Q: A phenylalanine juts from a loop at the binding site of this bacterial PTS EIIB type-3 domain-containing protein. Here are the starting sequences.

Target: MKKICWIFSINVRGMAPFGYSTTMNFRQAKLFQEKIKSLLPAEIETQFISYDISSNDIPAADLLIFNDMDSNYLSEEIKKQGIAVSFKDMVSGNTTVIKKTILNALNLGGI

Helical minibinder, 63 residues: DFYPAEYRFMQELRGKSYEEQRRIARRFFRRQIREAKSEDMRDISRIMYPQTLEYLREEAENQ

What kind of evidence do we have?

A: All structures and binding outcomes here are computed, not measured. Each trial makes swaps in the binder and is compared with the parent, the best design so far.

Q: Any binding benefit from F2V with E6L?

A: None, the pair is a predicted liability. In the parent's first helix, Phe2 rests on target Val12 and Phe18, and Glu6 on target Thr23. The variant has no reliable placement; valine may lack the ring's reach.

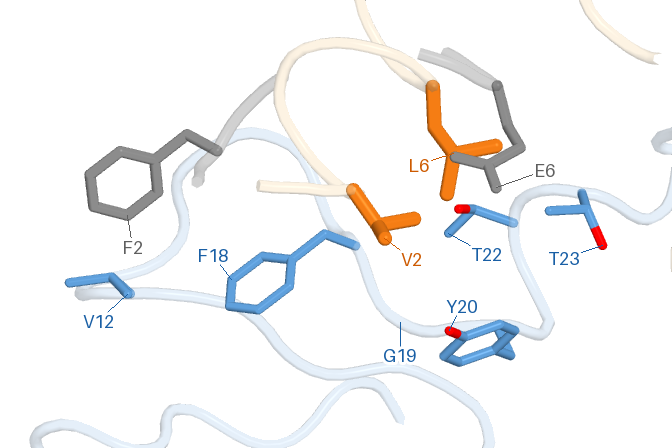
F2V and E6L near target Val12, Phe18 and Thr23, with old side chains gray, new ones orange and target residues blue. Only one of the repeated predictions is pictured each time, with dashes for its possible hydrogen bonds; only those that persist from model to model count as bonds in the text.

Q: Do Y55A and E58T, in the third helix, make the binder stickier?

A: No, less sticky in the prediction. They remove Tyr55's packing on target Asn25 and Glu58's salt bridge to target Arg27, and no dependable pose emerges.

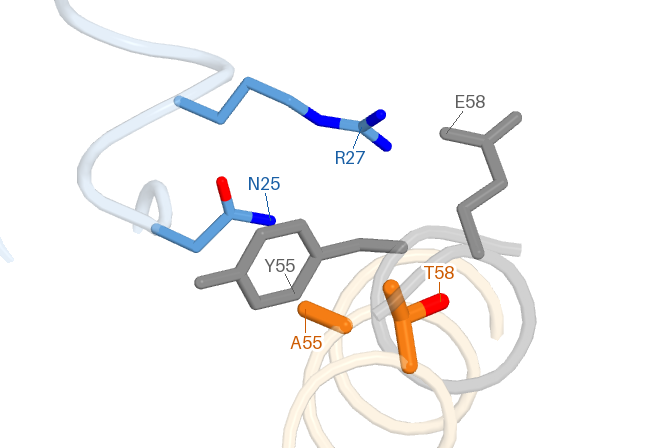
Y55A and E58T beside target Asn25 and Arg27.

Q: Do P4F, M48A and E58D help or hurt?

A: They are predicted to hurt. The parent's Pro4 meets target Phe18, and Met48 lies across target Thr23 and Val91. The variant's position is uncertain, though shortening both Met48 and Glu58 plausibly costs contact.

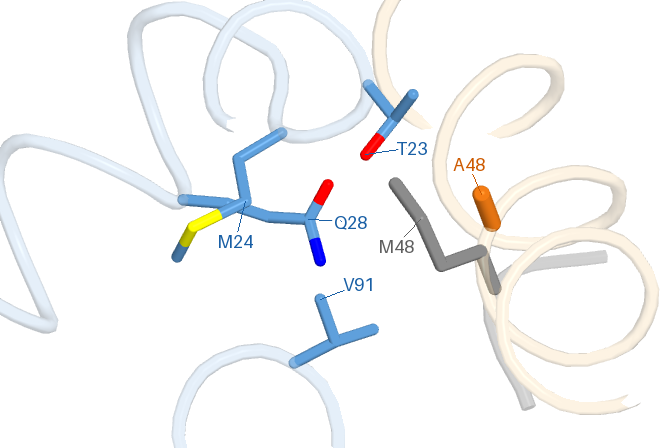
M48A near target Thr23 and Val91.

Q: Would it bind better or worse after E6H and Y55D?

A: Better, as modelled, and this becomes the parent. His6 only grazes target Thr22, while Asp55 keeps the Asn25 contact. The binder shifts: its Tyr3 gains packing on target Met69 and Tyr73 and a hydrogen bond to Asp70, while Phe2 leaves target Phe18. Aspartate may suit the nearby positive Arg27, but neither swap is isolated.

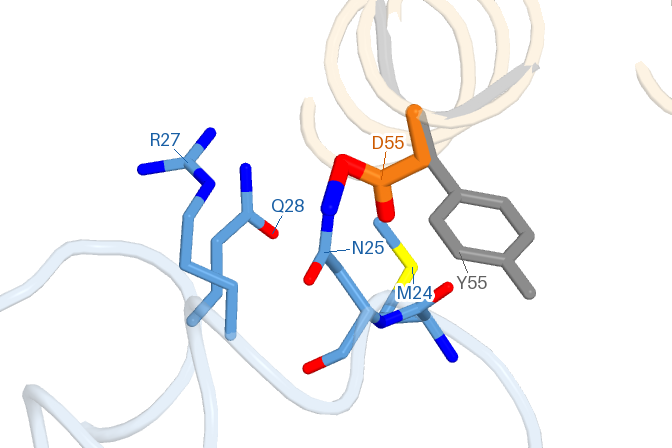
Y55D near target Asn25 and Arg27, with the old binder laid onto the new pose.

Q: What verdict would you give Y3I with I44R?

A: Very unfavourable; predicted binding drops sharply, with no trustworthy pose. Isoleucine cannot make Tyr3's hydrogen bond. Ile44 sits against target Phe87 and Lys88, where arginine would probably bring unwelcome positive charge.

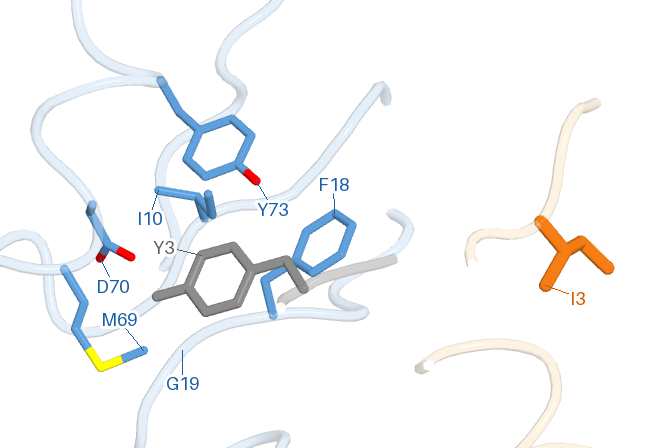
Y3I near target Met69, Asp70 and Tyr73, with the variant laid onto the parent's pose.

Q: Any benefit from P4N, Q51N and E54M?

A: None; expect weaker binding. Positions 4 and 54 lose their faint contacts. Gln51 hydrogen-bonds to the backbone of target Val91, which the shorter asparagine merely brushes. The binder also moves, costing Tyr3 its Met69, Asp70 and Tyr73 contacts.

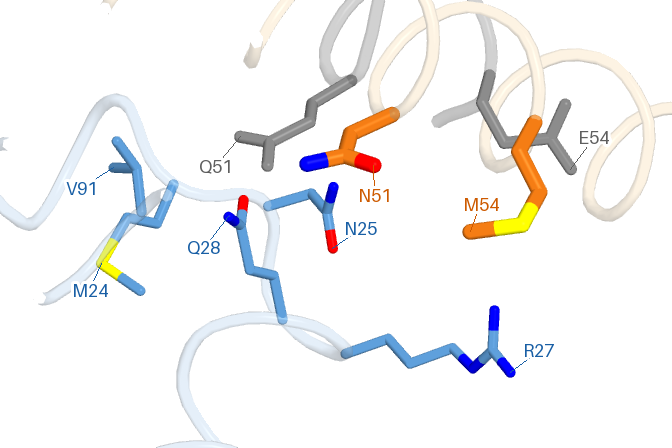
Q51N and E54M near target Arg27, Gln28 and Val91.

Q: Do M48F and E58R make it stickier?

A: No, far less sticky by prediction. Phe48 trades methionine's contact with target Thr23 for Phe87 and Val91. Arg58 still lies against target Arg27, but a salt bridge becomes a meeting of like charges. Either change could be responsible.

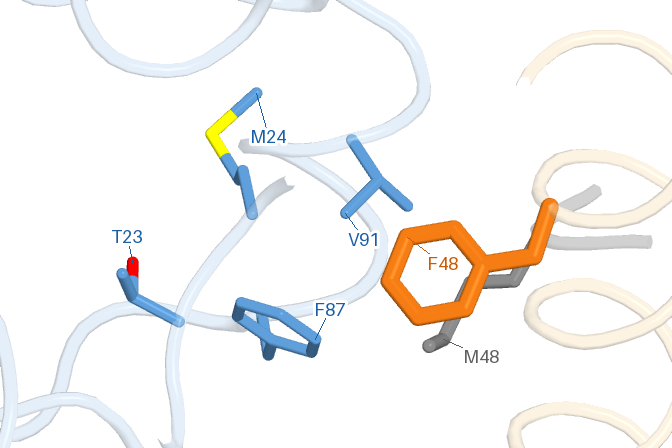
M48F among target Thr23, Phe87 and Val91.

Q: Do H6N and M48L help or hurt?

A: They hurt, computationally. Asn6 skims target Thr22 and Thr23, and Leu48 keeps Thr23 while adding Val91. The loss appears elsewhere, as Tyr3 lets go of target Met69 and Asp70.

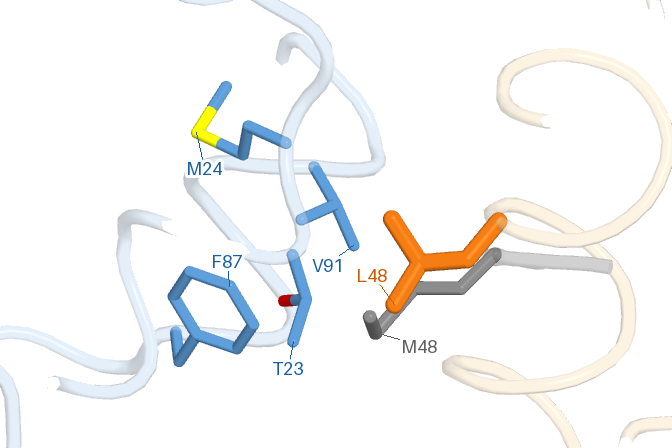
M48L near target Thr23 and Val91.

Q: Better or worse after Y3F, M10F and E58R?

A: Better in the prediction, so all three carry forward. In a shifted pose, Phe3 gives up tyrosine's hydrogen bond and nestles among target Phe18, Gly19, Tyr20, Thr23 and Tyr73. Phe10 reaches target Thr23 and Asn25, where methionine had no steady contact, and Phe2 finds target Tyr20. This packing may outweigh placing Arg58 beside target Arg27.

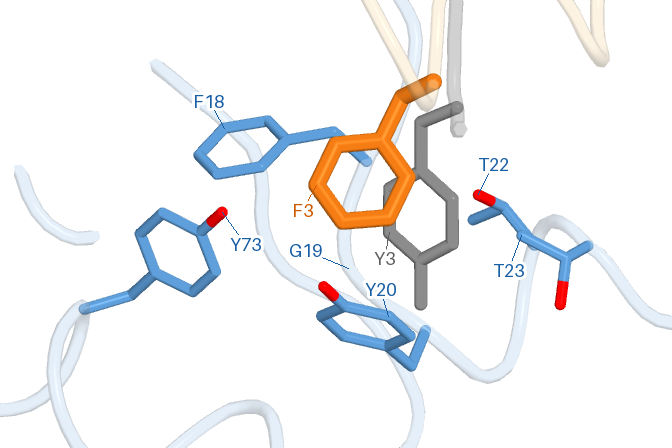
Y3F among target Phe18, Tyr20 and Tyr73, with the old binder laid onto the new pose.

Q: Your verdict on D40W with R58Q?

A: Strongly unfavourable for computed binding. Glutamine removes the like charge near target Arg27, but tryptophan removes Asp40's salt bridge to target Lys88. That may be the costlier change, though the pose is too uncertain to tell.

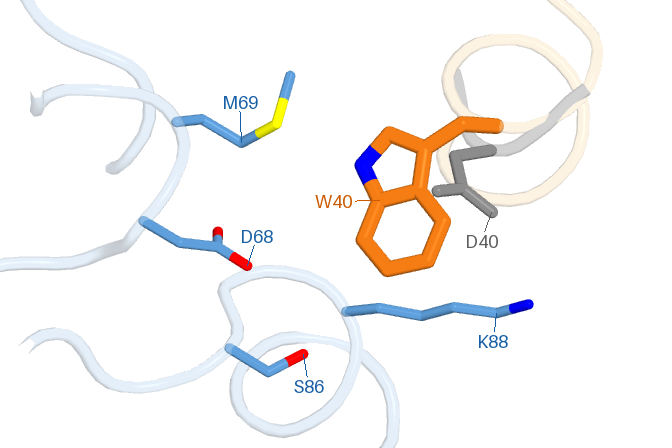
D40W near target Met69 and Lys88.

Q: Any benefit from F2W, D43W and D55Y?

A: None, they are a large predicted liability, with no convincing placement. The ring against target Tyr20 grows, and two salt bridges go: Asp43 to target Lys88 and Asp55 to target Arg27. Aromatic bulk seems a poor substitute for those charges.

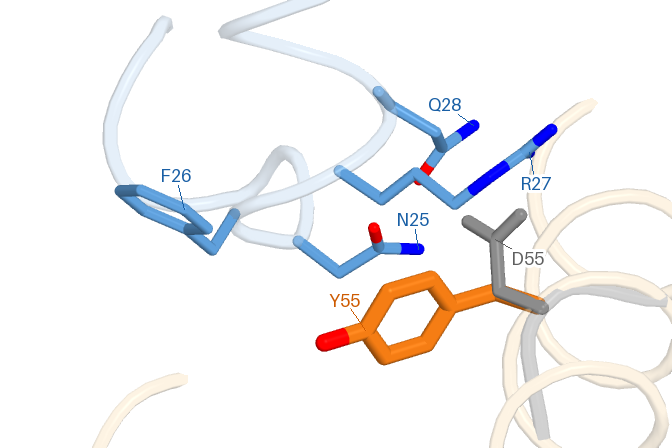
D55Y near target Asn25 and Arg27, with the variant laid onto the parent's pose.

Q: Do F29Y and T52Q make it stickier?

A: Yes, stickier as modelled, making this the parent. Position 29, in the second helix, has no lasting target contact either way, and Gln52 grazes target Asn25 much as threonine does. The contacts don't explain the gain.

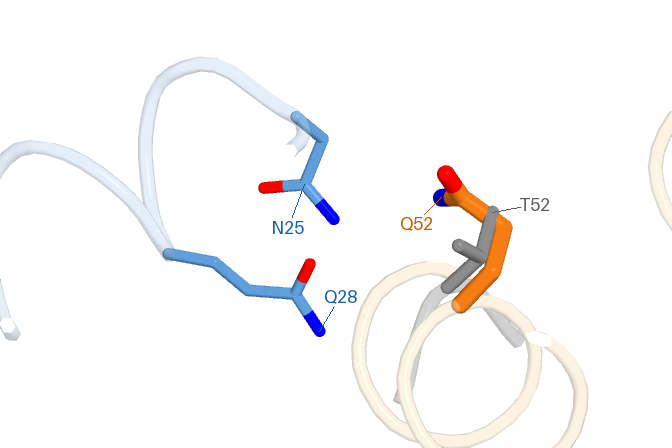
T52Q near target Asn25 and Gln28.

Q: Do H6N, F10V and I47A help or hurt?

A: They hurt badly in the prediction, leaving the pose unresolved. In the parent, His6 leans on target Thr23, Phe10 covers Thr23, Met24 and Asn25, and Ile47 meets Val91. Three smaller side chains probably cover too little.

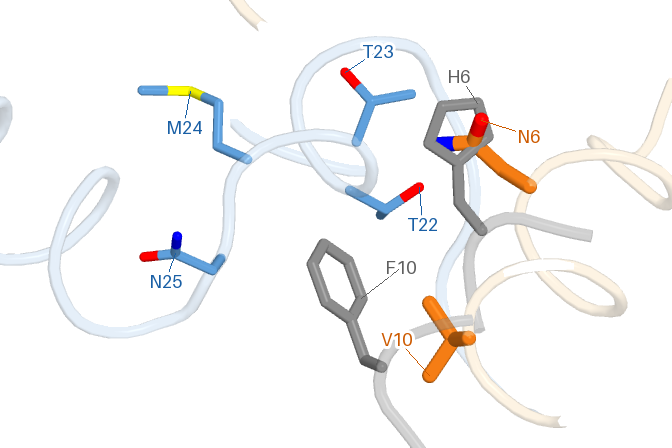
F10V and H6N near target Thr23, Met24 and Asn25.

Q: Better or worse after F2D and I44L?

A: Much worse, the modelling suggests. Asp2 hydrogen-bonds to target Tyr20 in place of ring packing. Leu44 keeps target Phe87 and Lys88 but misses Met69, and Asp40's salt bridge disappears. Isoleucine's shape may matter here.

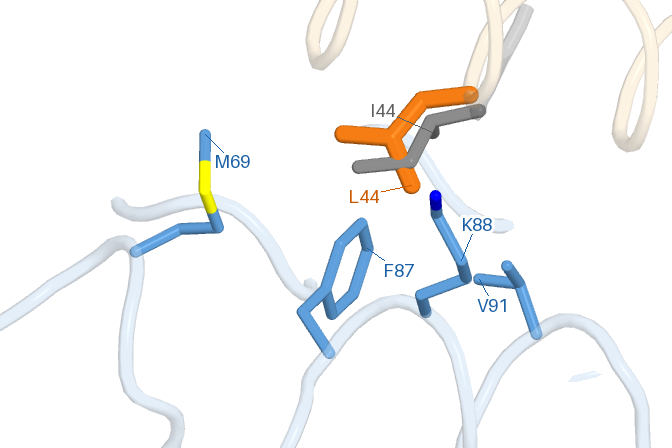
I44L among target Met69, Phe87 and Lys88.

Q: And the verdict on F2S with D55E?

A: Neutral; predicted binding is about flat, and the parent stays. Ser2 has only a light touch on target Tyr20 and Thr23, while Glu55 keeps the Arg27 salt bridge and adds packing on Asn25 and Gln28. The changes may offset, or Phe2 may be dispensable.

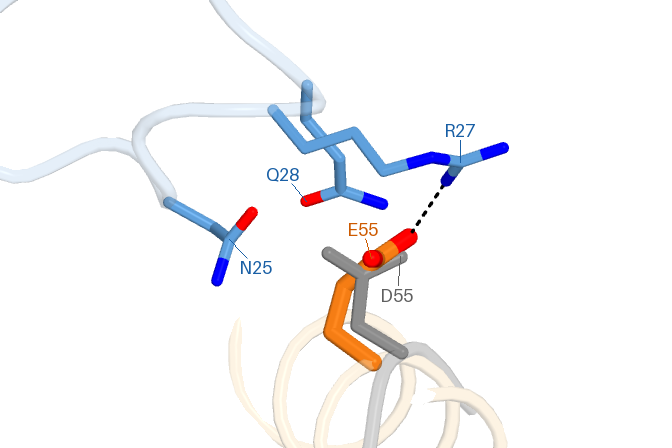
D55E beside target Asn25, Arg27 and Gln28.

Q: Any benefit from F3H and H6Y?

A: None; a heavy loss is expected. Tyr6 keeps histidine's contact with target Thr23, but His3 retains only Thr23 from phenylalanine's broad patch. A smaller, more polar ring seems ill suited to these aromatic neighbours.

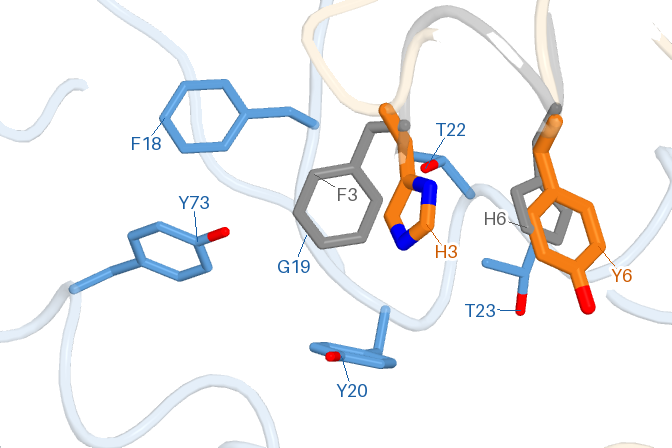
F3H and H6Y near target Phe18, Tyr20, Thr23 and Tyr73.

Q: Do F10I and I47V make it stickier?

A: No, it is predicted to be far less sticky. Val47 still meets target Val91, but Ile10 has no stable contact, and Phe3 slips off target Tyr20 and Tyr73. Being hydrophobic may not suffice at position 10 without the ring's reach.

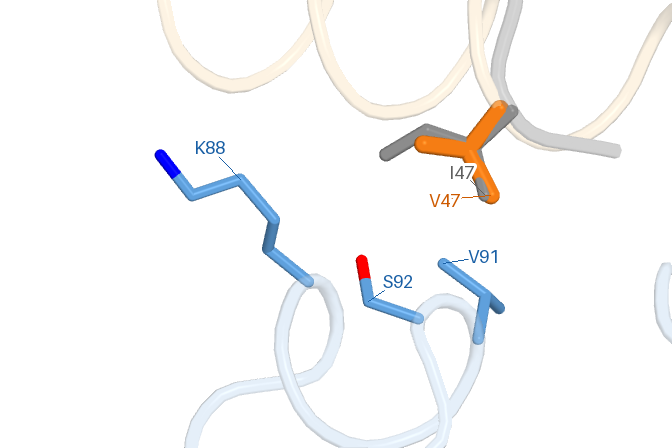
I47V near target Val91.

Q: Do Q51S, Q52M and D55E help or hurt?

A: Neither, by prediction, so the parent stands. Ser51 hydrogen-bonds to target Gln28 instead of Val91's backbone. Met52 and Glu55 pack against target Asn25, and binder Glu59 hydrogen-bonds to it, perhaps compensating for Glu55's lost salt bridge to Arg27.

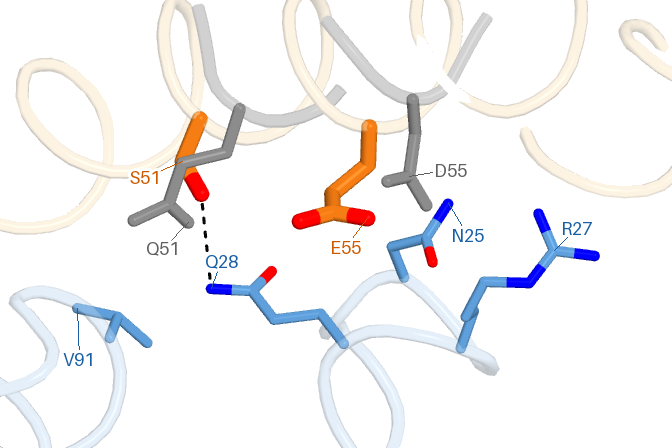
D55E and Q51S near target Asn25, Arg27, Gln28 and Val91.

Q: Better or worse after F10D and D43S?

A: Far worse, as computed. Asp10 loses the ring's hold on target Thr23, Met24 and Asn25. Ser43 hydrogen-bonds to target Lys88, but the salt bridges from positions 43 and 40 both vanish. Packing and charge pairing likely suffer together.

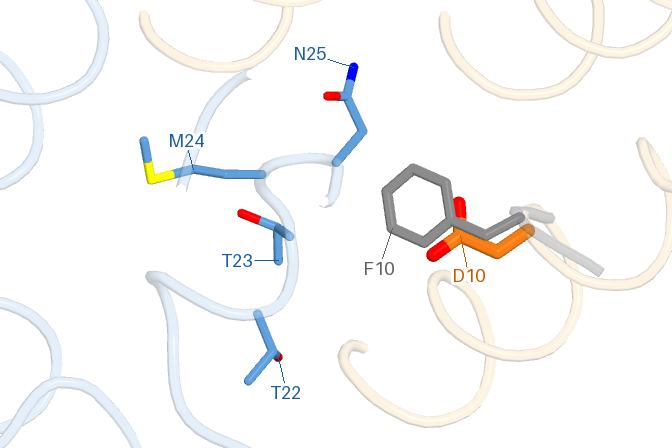
F10D near target Thr23, Met24 and Asn25.

Q: Which design comes out best?

A: The one from the F29Y and T52Q trial, which also carries Y3F, E6H, M10F, Y55D and E58R. It is predicted to bind far better than the start, with a confidently modelled interface.

Its sequence: DFFPAHYRFFQELRGKSYEEQRRIARRFYRRQIREAKSEDMRDISRIMYPQQLEDLRREAENQ

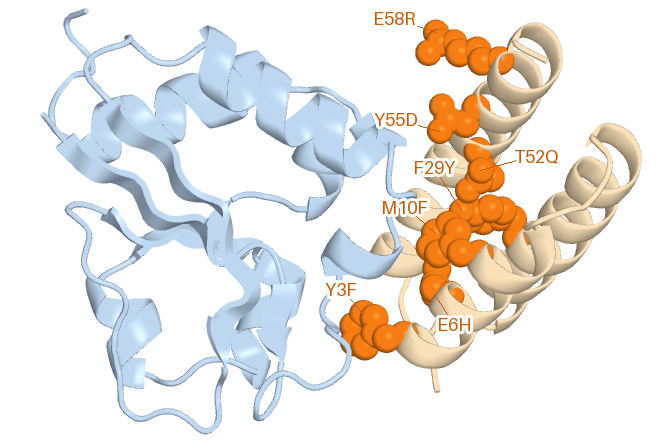
The final complex, with the target pale blue, the binder pale orange and changed side chains as orange spheres.

Q: What does this target want from a binder?

A: With swaps always made in groups, single-position advice is inference. On the first helix, the predictions favor phenylalanine at 3, among target Phe18, Tyr20 and Tyr73, and at 10, over target Thr23 to Asn25, with His6 against Thr23. On the third, they favor hydrophobic Met41, Ile44, Ile47 and Met48 across the surface formed by target Met69, Phe87, Val91 and Met24. Acids at 40 and 43 pair with target Lys88, and one at 55 suits the Arg27 region.

Positions 2, 51 and 52 look more flexible, and Arg58 appears tolerated without being a demonstrated asset. The predictions argue against shrinking the rings at 3 and 10, reshaping 44 or 48, or giving up the acids facing Lys88.